# Tuning a minibinder against an acyl-CoA dehydrogenase family protein

Target, an acyl-CoA dehydrogenase family protein from Pseudonocardiaceae: MVPRTRADLVRMRLRTDSVRVLYNDTLSAVSWHPERSVDRVRLLAVTATEAAVAVTDLAMKVCGDAAFRRDLGIERRFRDARAAAAIEPTVDALLDSVEI

Starting minibinder, 94 residues: RRRLERRFAGLGIEEAFDVLEEIIDRFDEDDDDDDEAQLDVAIALIFLAQLLVVKAFLLYYRLERRLRGPDGDDDDDADDAVERWRRRFIARAD

Backbone model:
Amino acid sequence: MVPRTRADLVRMRLRTDSVRVLYNDTLSAVSWHPERSVDRVRLLAVTATEAAVAVTDLAMKVCGDAAFRRDLGIERRFRDARAAAAIEPTVDALLDSVEI
Amino acid sequence: RRRLERRFAGLGIEEAFDVLEEIIDRFDEDDDDDDEAQLDVAIALIFLAQLLVVKAFLLYYRLERRLRGPDGDDDDDADDAVERWRRRFIARAD
């Protein structure tokens, strides 16, 4: 068991809640101003993907040996989160499309 | 564990967040030293993080379709892509 397991669970929640808030705000923006919201949706997709990578990374630490049990699927989700960054549109492609 | 994953598999995003909130509230109120409770919270957070990826890309494809105008074949392709993402992250039995 990792000494700071509760703090890591809180960090996982922080990442997930932050994306939820951004998602809801972006959904509202798309509803009101769809043509102005393309970059916001691209950034949402990037941050959601990065959050999934961070959350699954923290889960490997929190769960210890349980992370490798096939019936829990944690390691598979770890791999899938990282693969998502490489599926079109890729994270790099989305970032390149956003104007500062 | 398998029962927990099944609860999420048939749910929409708001229903899934309601389940997450129940799991988190139970952990905080009842028994936060239980290794099984910590594992349930971690698994739920993984699932919700990946569900948000699916939702973000669904929003992306829906916005792209809305701005391009009504091309029927493109609509079918976007829906198929979203369903493949949903199956990859949400409805895994392994």

The target site is mostly helical, with nonpolar residues such as Val41, Ala52 and Val55, charged ones such as Arg13, Arg20 and Arg77, and a loop from Ile87 to Thr90. Binder helix 3 runs along it, supported by helices 2 and 4.

All structures and outcomes here are computed predictions, with no binding measured. Each round mutates the current lead, initially the starting binder.

## Round 1

In helix 3, Phe47 grazes target Arg77 and Gln50 hydrogen-bonds to it. What do p.Phe47Trp and p.Gln50Glu do?

Prediction: The modelled interaction is essentially unchanged. Trp47 remains peripheral, while Glu50 forms a salt bridge with Arg77 that may offset the lost hydrogen bonds.

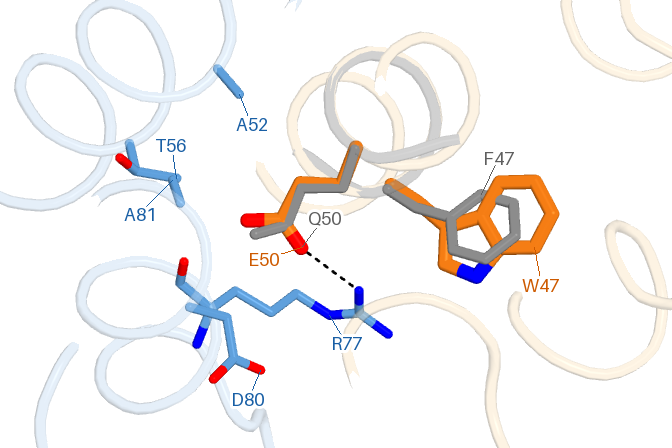
Mutations p.Phe47Trp and p.Gln50Glu near target Arg77, with old side chains gray, new ones orange and target residues blue. These views use one predicted model apiece and draw its polar contacts as dashes; the text goes by what most predictions agree on, which may be fewer bonds.

## Round 2

Trp85 in helix 4 rests on target Ala84 and Ile87; terminal Asp94 brushes target Arg76. How do p.Trp85Phe and p.Asp94Glu fare?

Prediction: Binding is about as likely, by the model. The smaller Phe85 keeps only Ile87, and the longer Glu94 salt-bridges Arg76. These effects may be minor or may cancel.

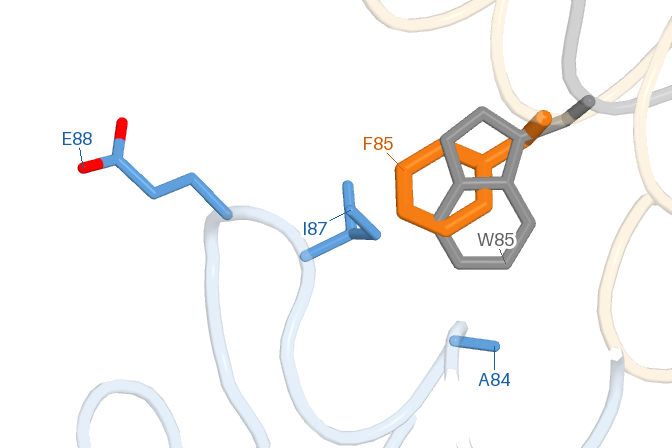
Mutation p.Trp85Phe beside target Ala84 and Ile87.

## Round 3

Glu14 in helix 2 salt-bridges target Arg20, and Gln50 hydrogen-bonds to target Arg77. What follows from p.Glu14Tyr and p.Gln50Asp?

Prediction: This is a comparable predicted binder. Tyr14 loses the bridge, but Asp50 pairs with Arg77, possibly compensating.

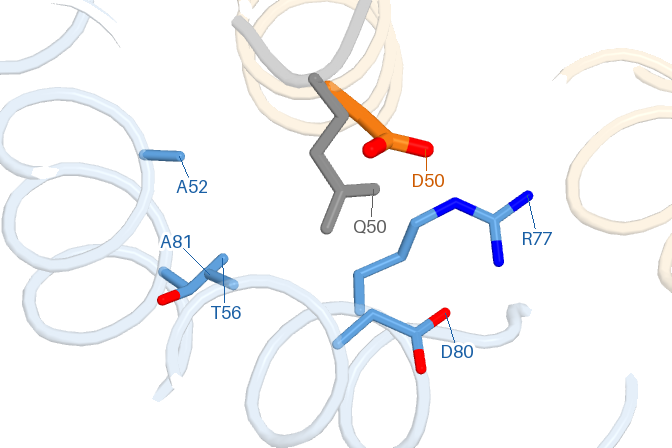
Mutation p.Gln50Asp near target Arg77 and Asp80.

## Round 4

Ile43 and Ile46 in helix 3 both touch target Ile74, and Ile46 also meets target Thr56, Ala59 and Arg77. What about p.Ile43Pro with p.Ile46Arg?

Prediction: The variant is far less likely to bind, by the model, and cannot be placed reliably. Proline may disrupt the helix, and arginine may bury a charge in a largely nonpolar patch.

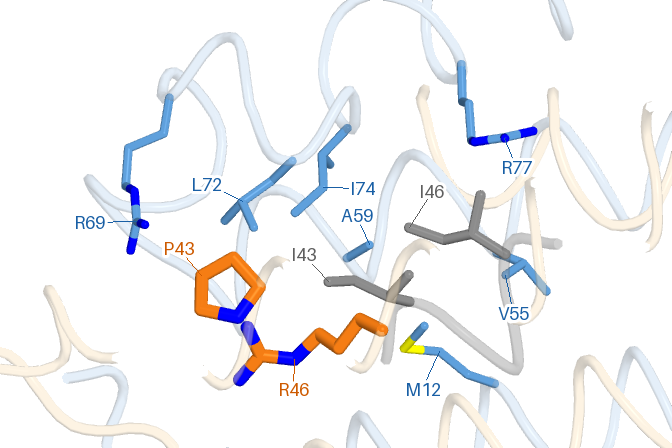
Mutations p.Ile43Pro and p.Ile46Arg, overlaid on the earlier pose near target Ala59 and Ile74.

## Round 5

Terminal Arg1 lies against target Leu72; Leu48 in helix 3 skims target Thr16. Do p.Arg1Lys and p.Leu48Met matter?

Prediction: The modelled interaction holds steady. Lys1 has no lasting partner and Met48 settles against Thr16, probably an exchange of minor contacts.

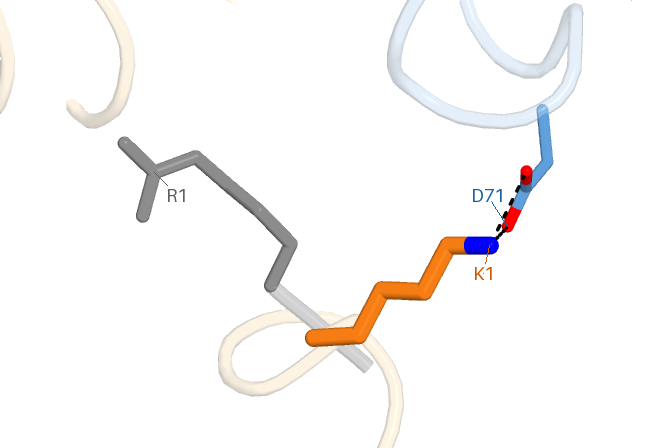
Mutation p.Arg1Lys near target Asp71, with the old binder overlaid on the new pose.

## Round 6

In helix 3, Val41 just reaches target Leu9, and Ala49 sits against target Ala52 and Val55. What comes of p.Val41Ile and p.Ala49Val?

Prediction: The predicted binder is neither better nor poorer. Ile41 engages Leu9 and Val49 adds target Ala51, but packing lost elsewhere may balance this.

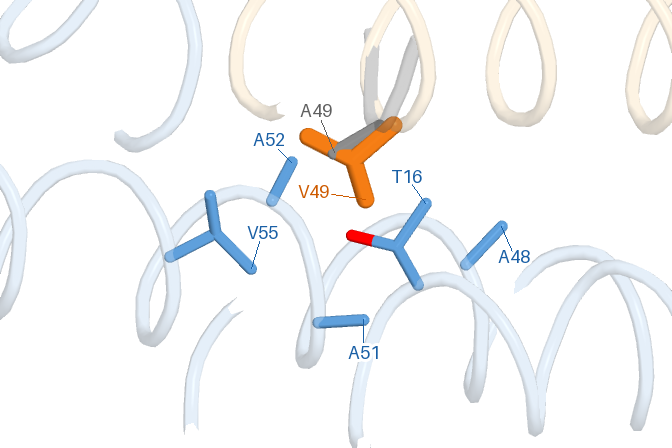
Mutation p.Ala49Val facing target Ala51, Ala52 and Val55.

## Round 7

Glu21 in helix 2 salt-bridges target Arg13; Lys55 in helix 3 leans on target Tyr23. How do p.Glu21Asn and p.Lys55Gln compare?

Prediction: By the model, binding is similarly likely. Gln55 keeps Tyr23, while neutral Asn21 gives up the bridge, which appears dispensable.

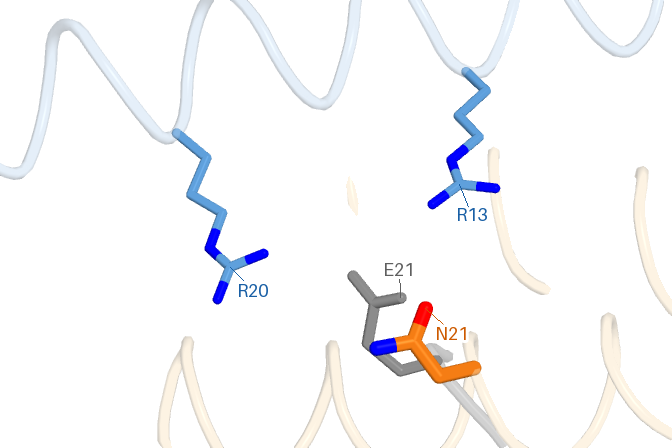
Mutation p.Glu21Asn near target Arg13 and Arg20.

## Round 8

Tyr61 in helix 3 touches target Pro89 and hydrogen-bonds to the target Glu88 backbone. Arg92, in the tail, pairs with target Asp80 close to target Arg76. What do p.Tyr61His and p.Arg92Ser change?

Prediction: The modelled interaction stays level. Both new residues make only glancing contact; relief of repulsion from Arg76 may offset the lost bonds.

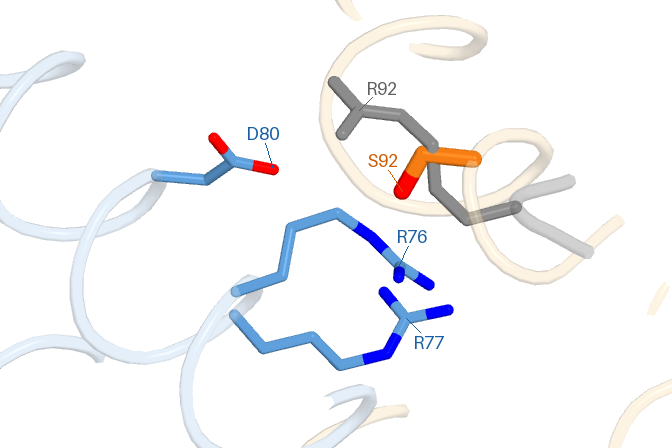
Mutation p.Arg92Ser near target Arg76, Arg77 and Asp80.

## Round 9

Ile24 in helix 2 rests on target Arg13, and Gln50 hydrogen-bonds to target Arg77. What happens with p.Ile24Trp and p.Gln50Pro?

Prediction: The result is a similar predicted binder. Trp24 extends its packing to target Leu9 and Val10, while Pro50 loses Arg77. The added nonpolar contact may mask a cost of proline in the helix.

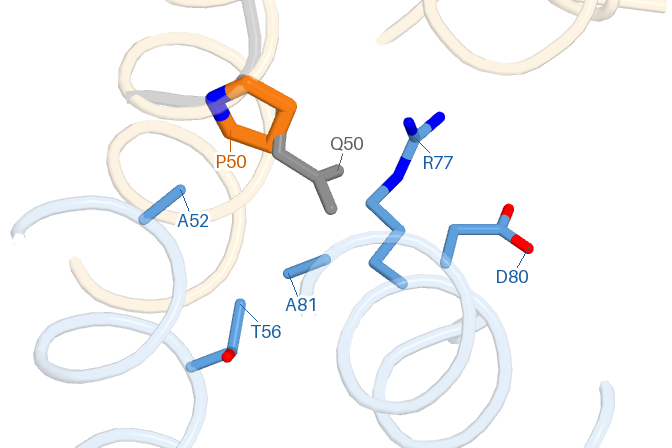
Mutation p.Gln50Pro near target Ala52 and Arg77.

## Round 10

Leu48 grazes target Thr16; further along helix 3, Leu63 nestles among target Val30, Pro34, Ser37, Val38 and Val41. What is the effect of p.Leu48Ala and p.Leu63Asp?

Prediction: Modelled strength hardly moves. Ala48 stays marginal and Asp63 retains only Val41. Binder Leu67 shifts onto Val38, but the contacts do not fully explain this tolerance of charge.

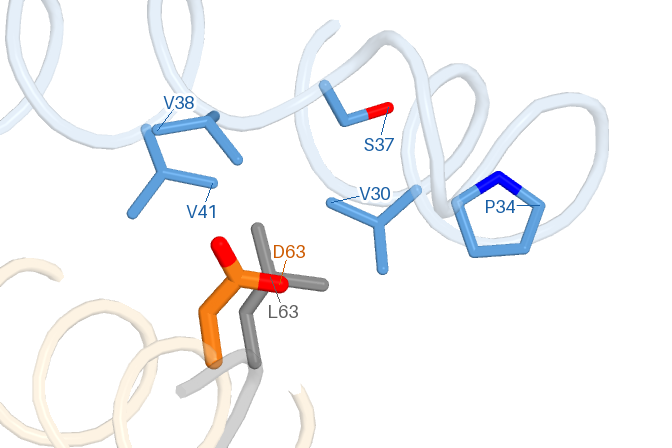
Mutation p.Leu63Asp among target Val30, Val38 and Val41.

## Round 11

In helix 3, Gln38 contacts target Leu9 and Lys55 contacts target Tyr23. How do p.Gln38Met and p.Lys55Tyr fare?

Prediction: The modelled interaction gets stronger, and this becomes the current lead. Met38 reaches target Met1 and Val62, Tyr55 keeps Tyr23, and binder Phe27 picks up Leu9. Methionine plausibly suits its nonpolar neighbours and tyrosine its aromatic partner, though their contributions cannot be separated.

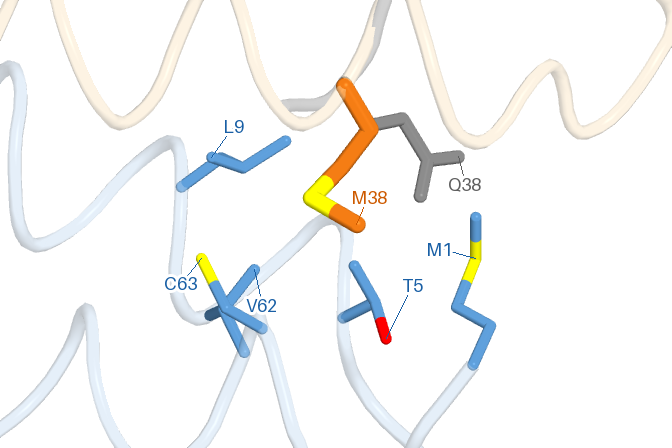
Mutation p.Gln38Met near target Met1, Leu9 and Val62.

## Round 12

Glu21 pairs with target Arg13; Leu39 in helix 3 covers target Cys63, Ala66 and Leu72. What follows from p.Glu21Leu and p.Leu39Asn?

Prediction: This is a poorer predicted binder. Leu21 loses the bridge and Asn39 keeps only Cys63. Since round 7 tolerates losing that bridge, polar asparagine in a hydrophobic patch is the likelier cause.

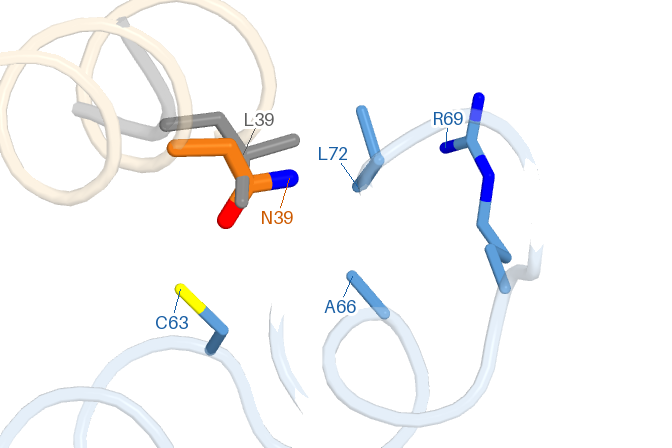
Mutation p.Leu39Asn beside target Cys63, Ala66 and Leu72.

## Round 13

Glu14 bonds with target Arg20 and Asn24; Tyr60 in helix 3 lies against target Val41, Arg42, Pro89 and Leu94. What do p.Glu14Asp and p.Tyr60Phe do?

Prediction: The model finds binding about equally likely. Asp14 keeps the Arg20 salt bridge and Phe60 keeps the same partners, suggesting that the ring matters more than its hydroxyl.

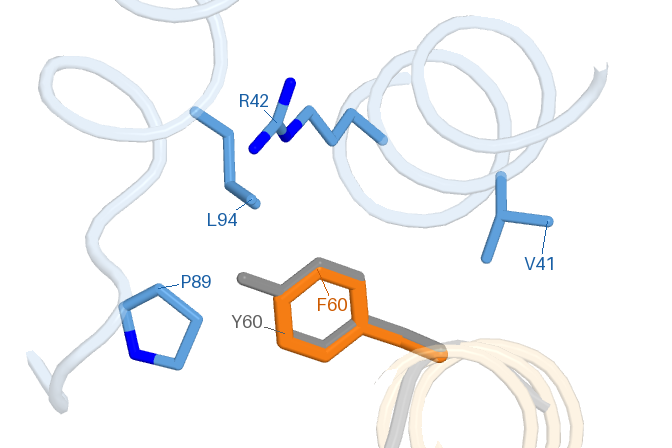
Mutation p.Tyr60Phe among target Val41, Arg42, Pro89 and Leu94.

## Round 14

Leu48 brushes target Thr16, and Arg92 now has no stable target partner. What about p.Leu48Trp with p.Arg92Leu?

Prediction: Binding becomes less likely, by the model. Leu92 meets target Arg76 and Arg77, but Trp48 finds no lasting contact, and binder Phe17 and Leu52 lose some packing. Since methionine and alanine are tolerated at 48, tryptophan's bulk may be disturbing its neighbours.

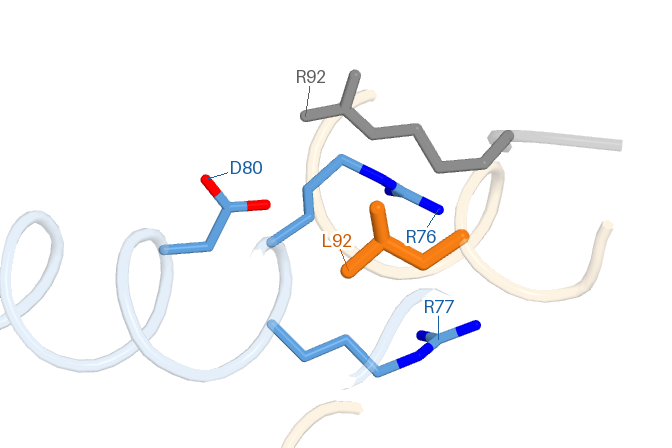
Mutation p.Arg92Leu near target Arg76 and Arg77.

## Round 15

Ala49 faces target Ala52 and Val55; Leu59, also in helix 3, touches target Thr26, Leu27, Val30 and Val41. What comes of p.Ala49Ile and p.Leu59Met?

Prediction: The modelled interaction gets weaker. Ile49 adds target Val19 and Ala51, and Met59 adds target Tyr23 and Leu44, yet binder Ile43 and Ile46 lose target Ile74. The larger side chains may unseat the helix.

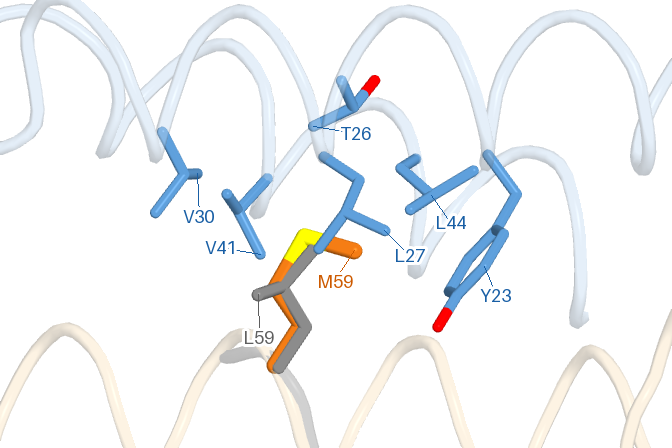
Mutation p.Leu59Met near target Tyr23, Leu27 and Leu44.

## Round 16

Phe27 in helix 2 touches target Leu9; Phe57 in helix 3 rests on target Ala45, Pro89 and Leu94. How do p.Phe27Tyr and p.Phe57Arg compare?

Prediction: They give a better predicted binder, which becomes the current lead. Tyr27 keeps Leu9, while Arg57 hydrogen-bonds to the target backbone at Ala84, Ile87 and Pro89. Arginine's reach and donor groups probably suit these carbonyls, although neither mutation is tested alone.

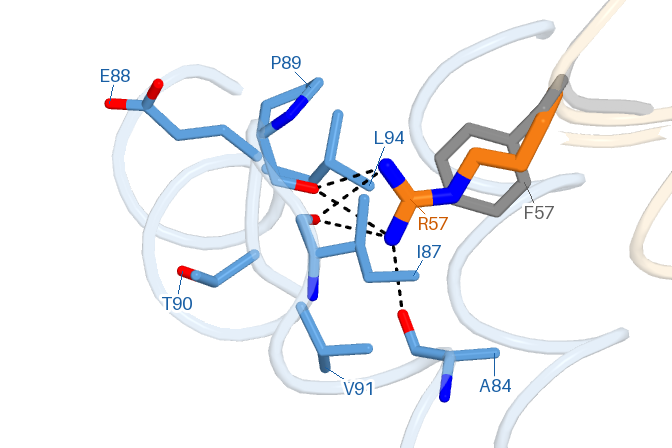
Mutation p.Phe57Arg beside target Ala84, Ile87 and Pro89.

## Round 17

Leu45 in helix 3 meets target Met12 and Arg13; Leu63 meets target Val30, Pro34, Val38 and Val41. What happens with p.Leu45Tyr and p.Leu63Val?

Prediction: By the model, the variant is less likely to bind. Tyr45 keeps its partners, Val63 loses Pro34, and binder Glu21 and Ile24 lose Arg13. Given the tolerance at 63 in round 10, crowding by tyrosine seems the likelier reason.

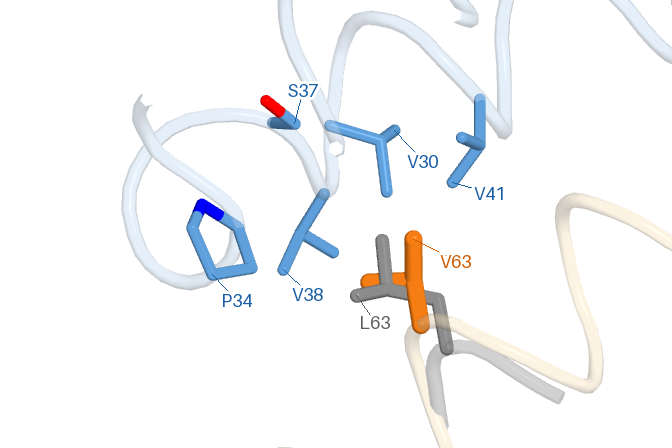
Mutation p.Leu63Val near target Val30, Pro34 and Val38.

## Round 18

In helix 2, Phe17 lies on target Thr16 and Arg20, and Ile24 on target Arg13. What do p.Phe17Tyr and p.Ile24Tyr change?

Prediction: A poorer predicted binder results. Tyr17 hydrogen-bonds to target Thr16 and Asp17, while Tyr24 leaves Arg13. The new bonds may not repay the lost packing and the cost of stripping water from polar groups.

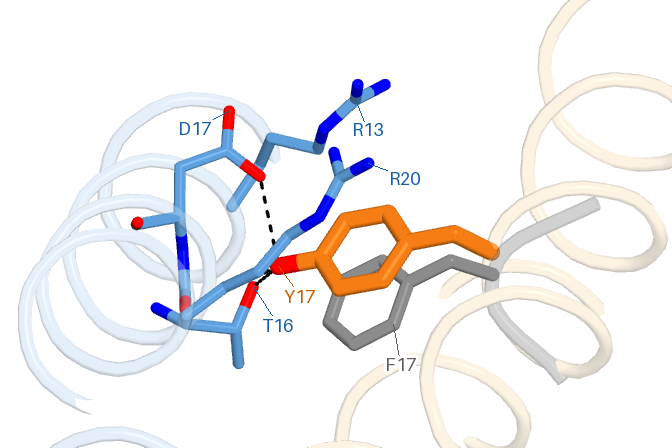
Mutation p.Phe17Tyr beside target Thr16, Asp17 and Arg20.

## Round 19

Tyr61 engages target Glu88 and Pro89; Leu67, late in helix 3, touches target Pro34 and Glu35. What follows from p.Tyr61Val and p.Leu67Phe?

Prediction: The modelled interaction is much the same. Phe67 keeps both partners and Val61 has no stable one, suggesting, as in round 8, that Tyr61's contacts are optional.

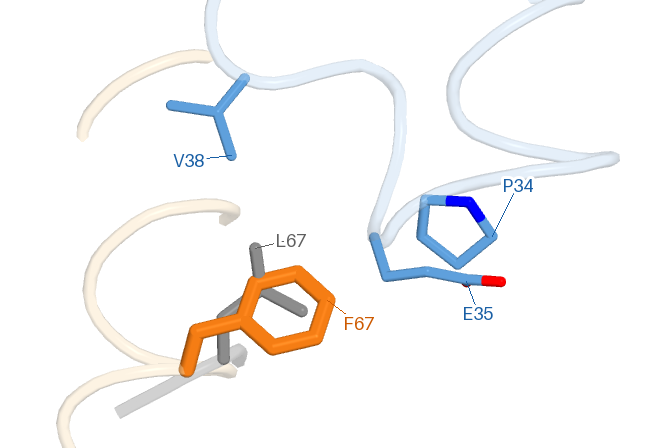
Mutation p.Leu67Phe near target Pro34 and Glu35.

## What this target wants

The best design comes from round 16 and carries p.Phe27Tyr, p.Gln38Met, p.Lys55Tyr and p.Phe57Arg. It is a far better predicted binder than the start, with a confidently modelled interface.

Final sequence: RRRLERRFAGLGIEEAFDVLEEIIDRYDEDDDDDDEAMLDVAIALIFLAQLLVVYARLLYYRLERRLRGPDGDDDDDADDAVERWRRRFIARAD

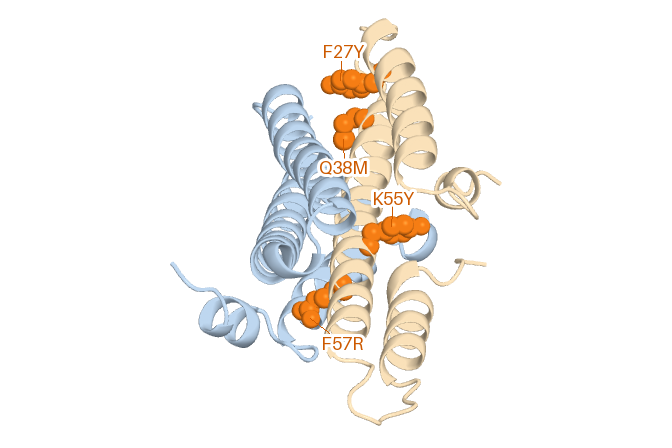
The final complex, with the target pale blue, the binder pale orange and side chains that differ from the start as orange spheres.

The predictions favor a nonpolar face on binder helix 3, built from Leu39, Ile43, Leu45, Ile46, Leu52 and Leu59, with a small residue at 49 and an aromatic ring at 60. Binder Phe17 and Ile24 add packing from helix 2. The gains come in pairs: Met38 with Tyr55, facing nonpolar and aromatic partners, and Tyr27 with Arg57, the latter donating hydrogen bonds to the target backbone. Binder positions 14, 50 and 61 appear permissive.

With the caution that every mutation is tested alongside another, the predictions argue against proline at 43 with charge at 46, a polar residue at 39, tyrosines at 17 and 24 together, and too much bulk at 45, 48 or 49. Side chains that fit their patch appear to matter more than extra contacts.